# Designing a minibinder against an acyl-CoA thioesterase

The target is an acyl-CoA thioesterase from Alcaligenaceae.

Target sequence: MRWADADALNHLNNAVYFRYMEEGRISMFYTSHAPQSSQFGPVVVHCSCDFKKSIVYPATVRVTHRLIRIGRSSMEHEVDLSVVDGDKAELRAQGRSVMVWMDFKADKSHPWPADVLEALSRVMKR

Starting binder sequence: SNSFFYSYAELARLADEYGGSVSVHREVLEQKTVPGDDDDDDGEDLELHLRARVRVFDANGKVVRRVEREKTVRIPLGKPMTYDIKNQ

The two are predicted to dock like this:
């Protein structure tokens, strides 16, 4: 947890939960070497978070990112934020996001390109 | 880097060799959900059958070469990917 992300009460700012969730998505997507274009790109169309328990600085925050569904033009992720204490992690927030592949010129969704999906498969191998 | 799909440099060399142009068509031939392998078998994978086709055209617009590659890949669904944001 970064010191700059805490509010005046030493708690993780609620907006920062969404930024932590976004960092996981961006890291997964762009380390895959997905093609970039001024015409096409991913767009988040839904993002929600259940704030179960506050996170207080200092803390190690474990971000667990799971891709739970890939549709023709959409992708759904689940993200857990937990506080690490030794070998244990306690769940503090659970978020969900939906992103779509957007054709910005046509202003509508477009099927995931095959090269984007191939790149994602390389990033997600274990 | 060498990916399943042709690099920009490869496409440029093919176009220059014949004094023409190159087209690349990338497609998803099949997409299905399958049981996960090994220690991930509590979950499911998205299995994708992918194809890339390259056609090389000469200066007159005729196809002078065709190259085709196919690949099956898997994207694990529900598999956790984790990282820690430590105190700074």
């Amino acid at each position: 947890m970064r010191w700059a992300d805490a509010d005046a009460l030493n708690h993780l700012n609620n907006a920062v939960y969404f930024r932590y969730m976004e960092e996981g998505r961006i890291s997964m997507f762009y380390t895959s070497h997905a093609p970039q274009s001024s015409q096409f790109g991913p767009v988040v169309v839904h993002c929600s978070c259940d704030f179960k328990k506050s996170i207080v600085y200092p803390a190690t925050v474990r971000v667990t990112h799971r891709l739970i569904r890939i549709g023709r033009s959409s992708m759904e992720h689940e993200v857990d934020l937990s506080v690490v204490d030794g070998d244990k992690a306690e769940l503090r927030a659970q978020g969900r996001s939906v992103m779509v592949w957007m054709d910005f010129k046509a202003d509508k969704s477009h099927p995931w390109p095959a090269d984007v999906l191939e790149a994602l498969s390389r990033v997600m191998k274990r | 880097s060498n990916s399943f799909f042709y690099s920009y440099a490869e496409l440029a060399r093919l176009a220059d060799e014949y004094g023409g142009s190159v087209s690349v068509h990338r497609e998803v031939l099949e997409q299905k959900t399958v049981p996960g392998d090994d220690d991930d078998d509590d979950g499911e994978d998205l299995e994708l059958h992918l194809r890339a086709r390259v056609r090389v055209f000469d200066a007159n617009g005729k196809v002078v070469r065709r190259v085709e590659r196919e690949k099956t890949v898997r994207i694990p669904l529900g598999k956790p990917m984790t990282y820690d944001i430590k105190n700074q």

All structures and outcomes here come from computation, and none is an experimental measurement.

## Round 1: Glu27→Val/Pro76→Leu

Predicted engagement of the target wanes with Glu27→Val/Pro76→Leu. Binder position 27 only grazes target Ala114 either way. Pro76, at the end of the binder's third strand, rests on target Met124; leucine makes a backbone hydrogen bond there and reaches Lys125 and Arg126. However, binder Ile75 and Leu77 both leave target Ile70, so the proline ring may help hold its neighbours in place. The starting binder remains the working design.

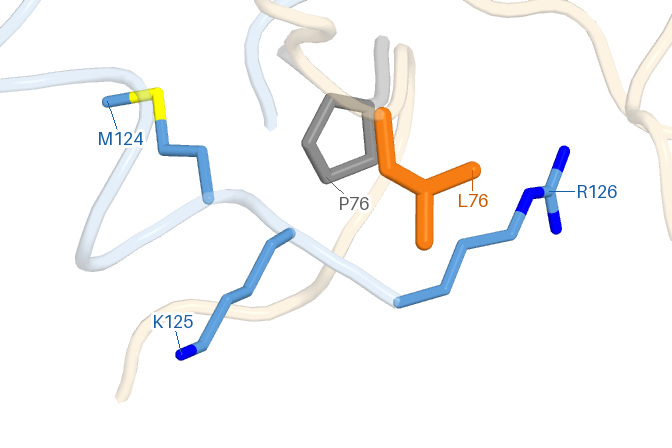
Pro76→Leu beside target Met124, Lys125 and Arg126, with the old side chain gray, the new one orange and target residues blue. Here and below, any dashes link polar atoms that lie close in one sampled model; the description keeps to bonds found in a majority of the models.

## Round 2: Gln31→Leu/Ile75→Tyr/Leu77→Trp

With Gln31→Leu/Ile75→Tyr/Leu77→Trp in place, the binder is predicted to underperform the working design badly, with no reliable placement on the target. All three positions lie near target Ile70, and binder Ile75 also touches Leu120 and Ser121. Large aromatic rings may overcrowd this patch. The edits are discarded.

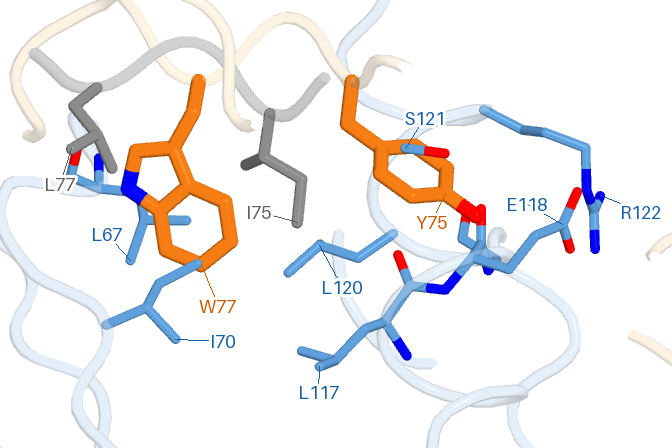
Leu77→Trp and Ile75→Tyr, laid onto the earlier pose, near target Leu67, Ile70, Leu120 and Ser121.

## Round 3: Leu50→Ile/Arg74→Phe/Tyr83→Met

The Leu50→Ile/Arg74→Phe/Tyr83→Met variant is expected to bind far less strongly than the working design, and its position is uncertain. Binder Leu50 normally lies against target Glu118, while Arg74 hardly reaches Ser121. Tyr83, in the binder's fourth strand, contacts target Gly24 and Val63 and hydrogen-bonds to the backbone of Tyr20 and Gly24. Methionine has neither its ring nor its hydroxyl, a plausible cost. Nothing is kept.

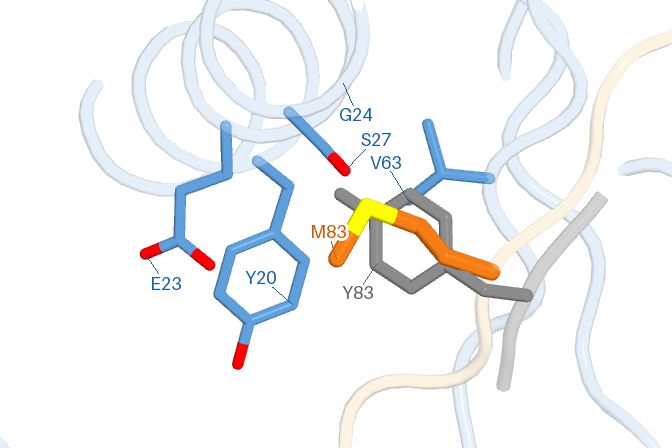
Tyr83→Met among target Tyr20, Glu23, Gly24, Ser27 and Val63.

## Round 4: Arg26→Ser/Leu48→Asn

Modelled engagement wanes sharply with Arg26→Ser/Leu48→Asn, leaving no dependable pose. Binder Arg26 and Leu48 sit on neighbouring strands and meet target Asp115 and Leu117, on the helix near the target's C-terminus. Serine may be too short to reach, and polar asparagine is a poor partner for a leucine. Both edits are dropped.

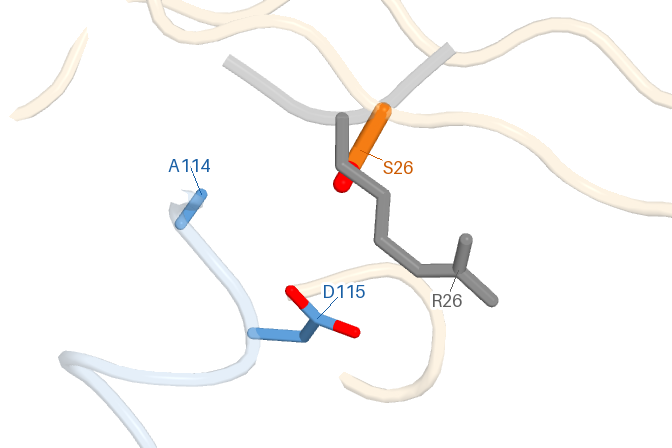
Arg26→Ser, laid onto the earlier pose, beside target Ala114 and Asp115.

## Round 5: Leu77→Gln/Tyr83→Phe

With Leu77→Gln/Tyr83→Phe, the binder falls far below the working design in predicted binding and cannot be placed with confidence. Glutamine puts a polar amide where binder Leu77 meets hydrophobic target Ile70. Phenylalanine keeps the ring of binder Tyr83 but removes the hydroxyl that can bond to the target backbone. Either could matter, and neither is retained.

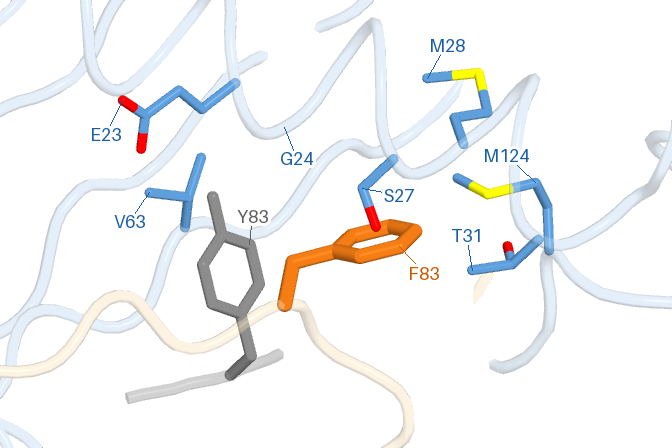
Tyr83→Phe near target Glu23, Gly24, Ser27, Met28 and Val63.

## Round 6: Phe5→Tyr/Leu46→Val/Gln88→Val

The Phe5→Tyr/Leu46→Val/Gln88→Val variant is computed to bind less strongly than the working design. Binder Tyr5 gains contact with target Asp115, Val46 still touches Ile70, and Val88 adds a backbone hydrogen bond to Trp3. Elsewhere, binder Phe4, Ile75 and Leu77 lose target Glu118, Leu120 and Ile70, respectively. The new hydrogen bonds may not repay that lost packing. The working design stands.

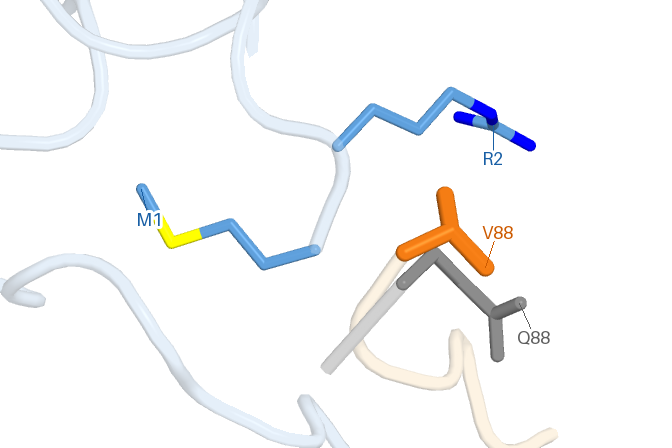
Gln88→Val beside target Met1 and Arg2.

## Round 7: Leu48→Ser/Asn87→Asp/Gln88→Asn

Predicted engagement drops steeply with Leu48→Ser/Asn87→Asp/Gln88→Asn, and the binder shifts. Its Ser48 loses target Leu117, Asp87 trades Pro58 and Ala59 for a hydrogen bond to Tyr57, and Asn88 lets go of the target's N-terminus. Binder Phe4, Arg26 and Val28 also leave the target's C-terminal helix. Together with round 4, this suggests that position 48 needs a hydrophobic side chain. The variant is set aside.

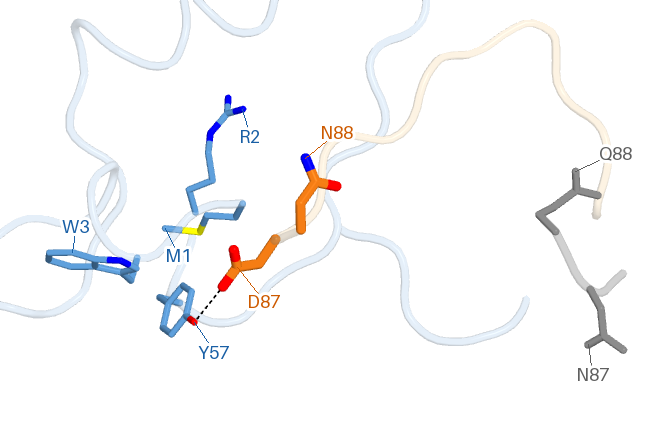
Asn87→Asp and Gln88→Asn, with the old binder laid onto the new pose, near target Met1, Arg2, Trp3 and Tyr57.

## Round 8: Val73→Leu/Gly78→Gln/Tyr83→Val

With Val73→Leu/Gly78→Gln/Tyr83→Val, the binder is predicted to trail the working design by a wide margin, and no trustworthy pose emerges. Binder Val73 lies against target Ser121, where leucine may be too long. Binder Gly78 makes a backbone hydrogen bond with target Leu67 from a loop that may need glycine's flexibility. Valine also removes the long reach of Tyr83. None of the edits survives.

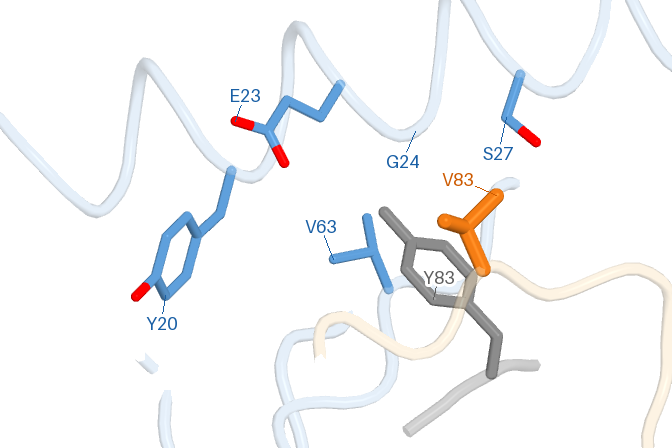
Tyr83→Val among target Tyr20, Glu23, Gly24, Ser27 and Val63.

## Round 9: Lys79→Thr/Thr82→Val/Asp84→Thr

The Lys79→Thr/Thr82→Val/Asp84→Thr variant is modelled as binding much less strongly than the working design. Binder Thr79 gains a hydrogen bond to target Arg126, and position 82 moves from target Thr64 to Arg62. Thr84, being uncharged, forfeits the salt bridge with target Arg62. That loss probably contributes, as may the departure of binder Ile75 and Leu77 from target Ile70. The starting sequence is retained.

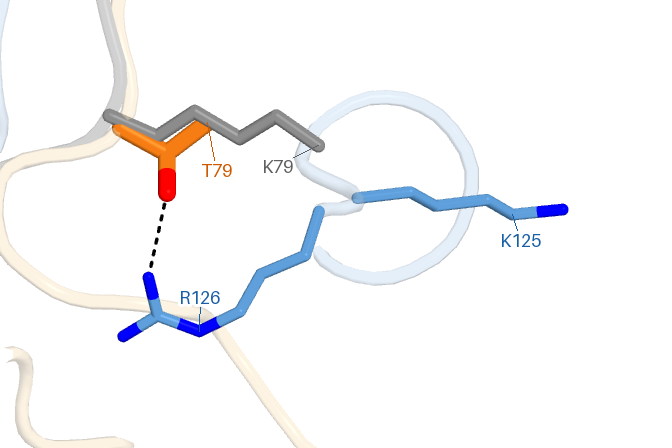
Lys79→Thr beside target Lys125 and Arg126.

## Round 10: Phe4→Leu/Val28→Ala/Leu50→Ile

Computed engagement weakens with Phe4→Leu/Val28→Ala/Leu50→Ile. The smaller binder residues Leu4 and Ala28 lose target Glu118 and Ala114, respectively, while position 50 moves from Glu118 to Ala114. Binder Arg26, Leu48 and Val73 lose their partners on the same helix. Trimming and reshaping this face appears to unseat it, despite new contacts from binder Tyr8 and Ala9. The edits are not adopted.

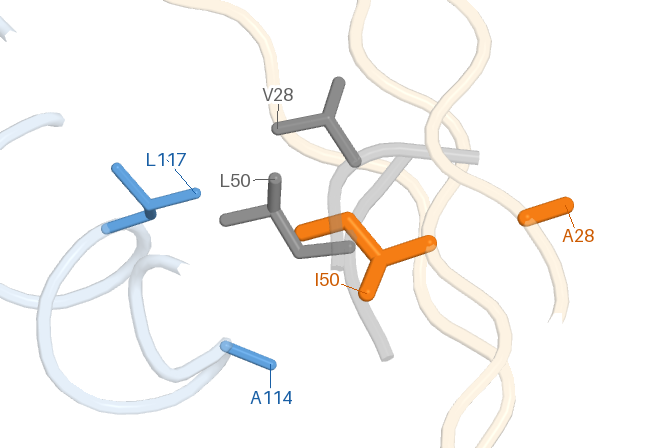
Leu50→Ile and Val28→Ala, with the old binder laid onto the new pose, beside target Ala114 and Leu117.

## Round 11: Val73→Leu/Pro76→Gly/Leu77→Phe

With Val73→Leu/Pro76→Gly/Leu77→Phe, the binder is expected to underperform the working design severely, and its placement is unresolved. These binder positions normally meet target Ser121, Met124 and Ile70, in that order. Glycine frees a backbone that proline restrains, while the other edits add bulk, so the segment may no longer fit. The working design is unchanged.

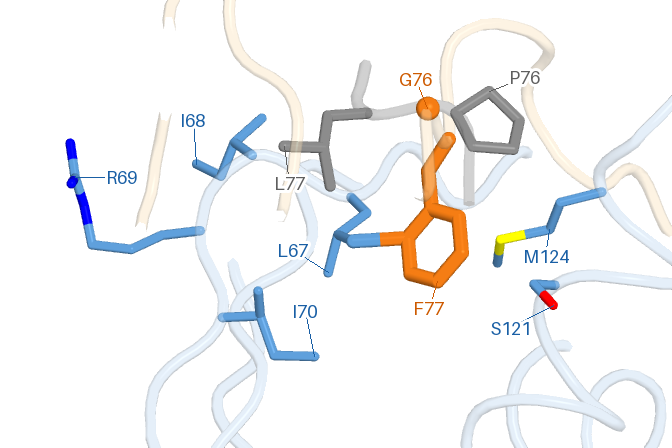
Leu77→Phe and Pro76→Gly near target Leu67, Ile70, Ser121 and Met124.

## Round 12: Gln31→Arg/Gly36→Ser/Ile85→Val

The Gln31→Arg/Gly36→Ser/Ile85→Val variant is predicted to bind more strongly than the working design. Where binder Gln31 only brushed target Ile70, the longer arginine hydrogen-bonds to the backbone of Ile70 and Gly71. Binder Ser36 adds a hydrogen bond to target Arg126 from a loop position that had no stable contact. Val85 keeps target Tyr20 and the backbone pairing with Val61, but gives up Met1 and Val63.

Elsewhere, binder Arg26 forms a salt bridge with target Asp115. The added polar contacts may explain the gain, though no edit can be credited alone. This variant becomes the working design.

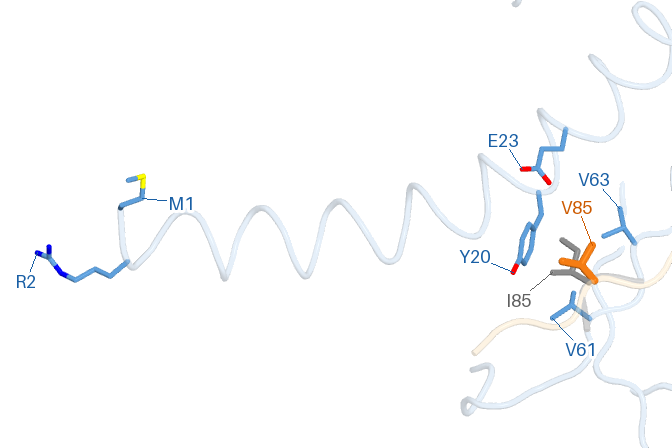
Ile85→Val near target Met1, Tyr20, Val61 and Val63.

## Round 13: Pro76→Ser/Pro80→Ala

Predicted engagement wanes greatly with Pro76→Ser/Pro80→Ala. Binder Ser76 hydrogen-bonds to the backbone of target Met124 and Arg126, and position 80 stays at the fringe of the interface. As in round 1, replacing Pro76 coincides with binder Ile75 and Leu77 leaving target Ile70. The prolines probably shape the turn between the third and fourth strands, and both stay.

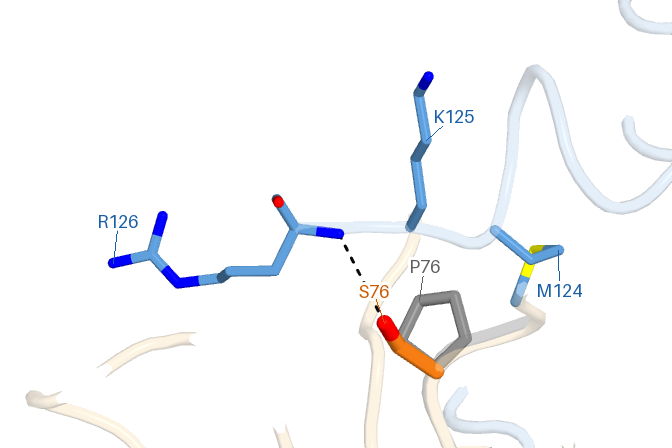
Pro76→Ser beside target Met124, Lys125 and Arg126.

## Round 14: Leu46→Phe/Asp84→Glu/Asn87→Leu

With Leu46→Phe/Asp84→Glu/Asn87→Leu, the binder underperforms the working design in predicted binding. Its Phe46 still meets target Ile70, and Glu84 keeps the salt bridge with Arg62. Leu87 exchanges a hydrogen bond to target Tyr20 for packing against Tyr20, Tyr57 and Val61. These local contacts do not explain the decline, although binder Phe5 and Arg26 lose interactions with target Asp115. The round 12 design carries on.

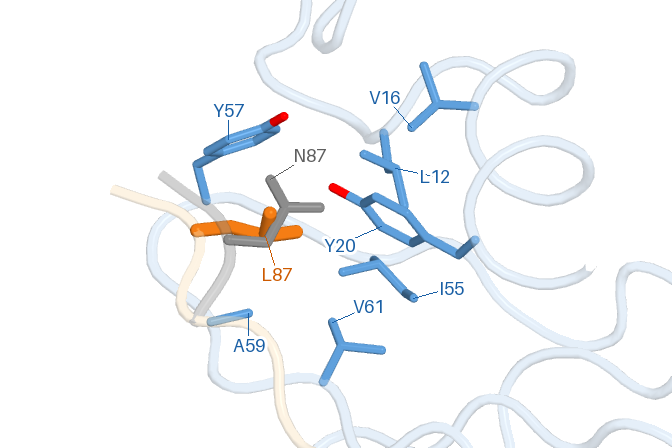
Asn87→Leu among target Leu12, Tyr20, Ile55, Tyr57 and Val61.

## Round 15: Arg26→Glu/Leu77→Val/Lys79→Ser

The Arg26→Glu/Leu77→Val/Lys79→Ser variant is computed to bind far less strongly than the working design, and in a different pose. Binder Glu26 loses target Asp115, plausibly because an attracting charge becomes a repelling one. The shorter Val77 loses target Ile70. Ser79 removes a positive charge near target Arg126, but any benefit is outweighed. All three edits are discarded.

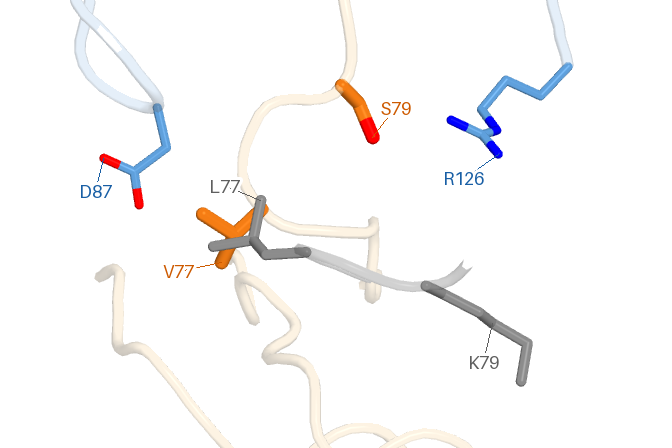
Leu77→Val and Lys79→Ser, with the old binder laid onto the new pose, shown with target Asp87 and Arg126.

## Round 16: Phe5→Leu/Leu77→His

Modelled engagement falls sharply with Phe5→Leu/Leu77→His, and the binder sits differently. In the working design, binder Phe5 covers target Ala114, Asp115 and Glu118, and Leu77 meets Ile70. Neither replacement holds a lasting contact. Leucine may lack the breadth of the ring, and histidine may be too polar for its site. Neither edit is kept.

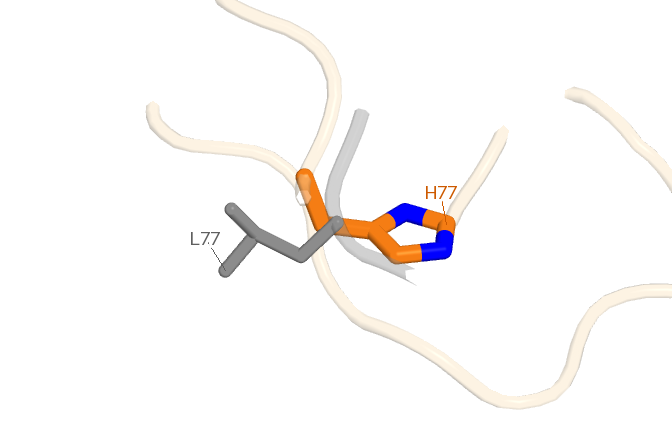
Leu77→His, with the old binder laid onto the new pose and no target residue near enough to draw.

## Round 17: Arg26→His/Asn87→Leu

With Arg26→His/Asn87→Leu, the binder is predicted to outperform the working design. Its His26 gives up the salt bridge with target Asp115, but lies against Pro113, Ala114 and Asp115 and hydrogen-bonds to the Ala114 backbone. Binder Tyr6 now hydrogen-bonds to Asp115, and Leu50 gains Ala114 and Leu117, although Leu77 loses target Ile70. A close fit to the start of the helix seems to matter more than a positive charge.

Binder Leu87 drops the hydrogen bond to target Tyr20 and sits against Tyr57 and Val61, which suit a hydrophobic side chain. The same edit appears in the weaker round 14 variant, so its own contribution is unsettled. Both edits are carried forward.

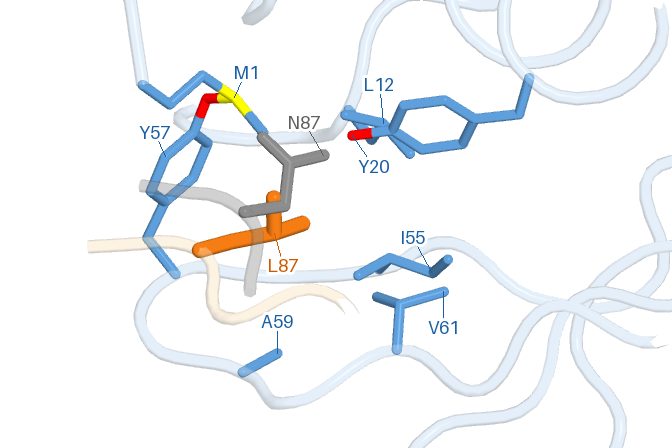
Asn87→Leu near target Leu12, Tyr20, Ile55, Tyr57 and Val61.

## The final design

The best design overall combines Arg26→His/Gln31→Arg/Gly36→Ser/Ile85→Val/Asn87→Leu. Its predicted binding is far better than that of the starting binder, and its interface is modelled with confidence.

Final sequence: SNSFFYSYAELARLADEYGGSVSVHHEVLERKTVPSDDDDDDGEDLELHLRARVRVFDANGKVVRRVEREKTVRIPLGKPMTYDVKLQ

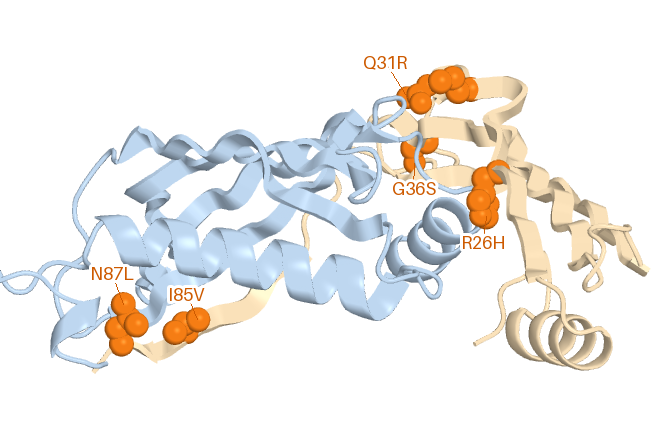
The final complex, with the target pale blue, the binder pale orange and the side chains that differ from the start as orange spheres.

## What this target wants from a binder

The predictions favor a binder that pairs with the target's strand while covering its C-terminal helix. Binder Gly78, Met81, Tyr83, Val85 and Leu87 make backbone hydrogen bonds with target Leu67, His65, Val63, Val61 and Ala59, respectively. Along this strand, the favored side chains are tyrosine at 83, aspartate at 84 opposite target Arg62, and hydrophobic residues at 85 and 87.

On the target helix from Ala114 to Met124, the models favor aromatic binder residues at 4 to 6, histidine at 26, leucines at 48 and 50, valine at 73 and lysine at 71 to pair with target Glu118. Target Ile70 is best served by binder Leu46 and Ile75 against its side chain and Arg31 at its backbone.

The predictions argue against small polar residues at binder position 48, serine or glutamate at 26, added bulk at 73 and 75, and replacing Pro76, Leu77 or Tyr83. Every edit comes with others, so these preferences are inferences. An added hydrogen bond is best judged alongside the packing lost elsewhere, especially at target Ile70 and along the helix.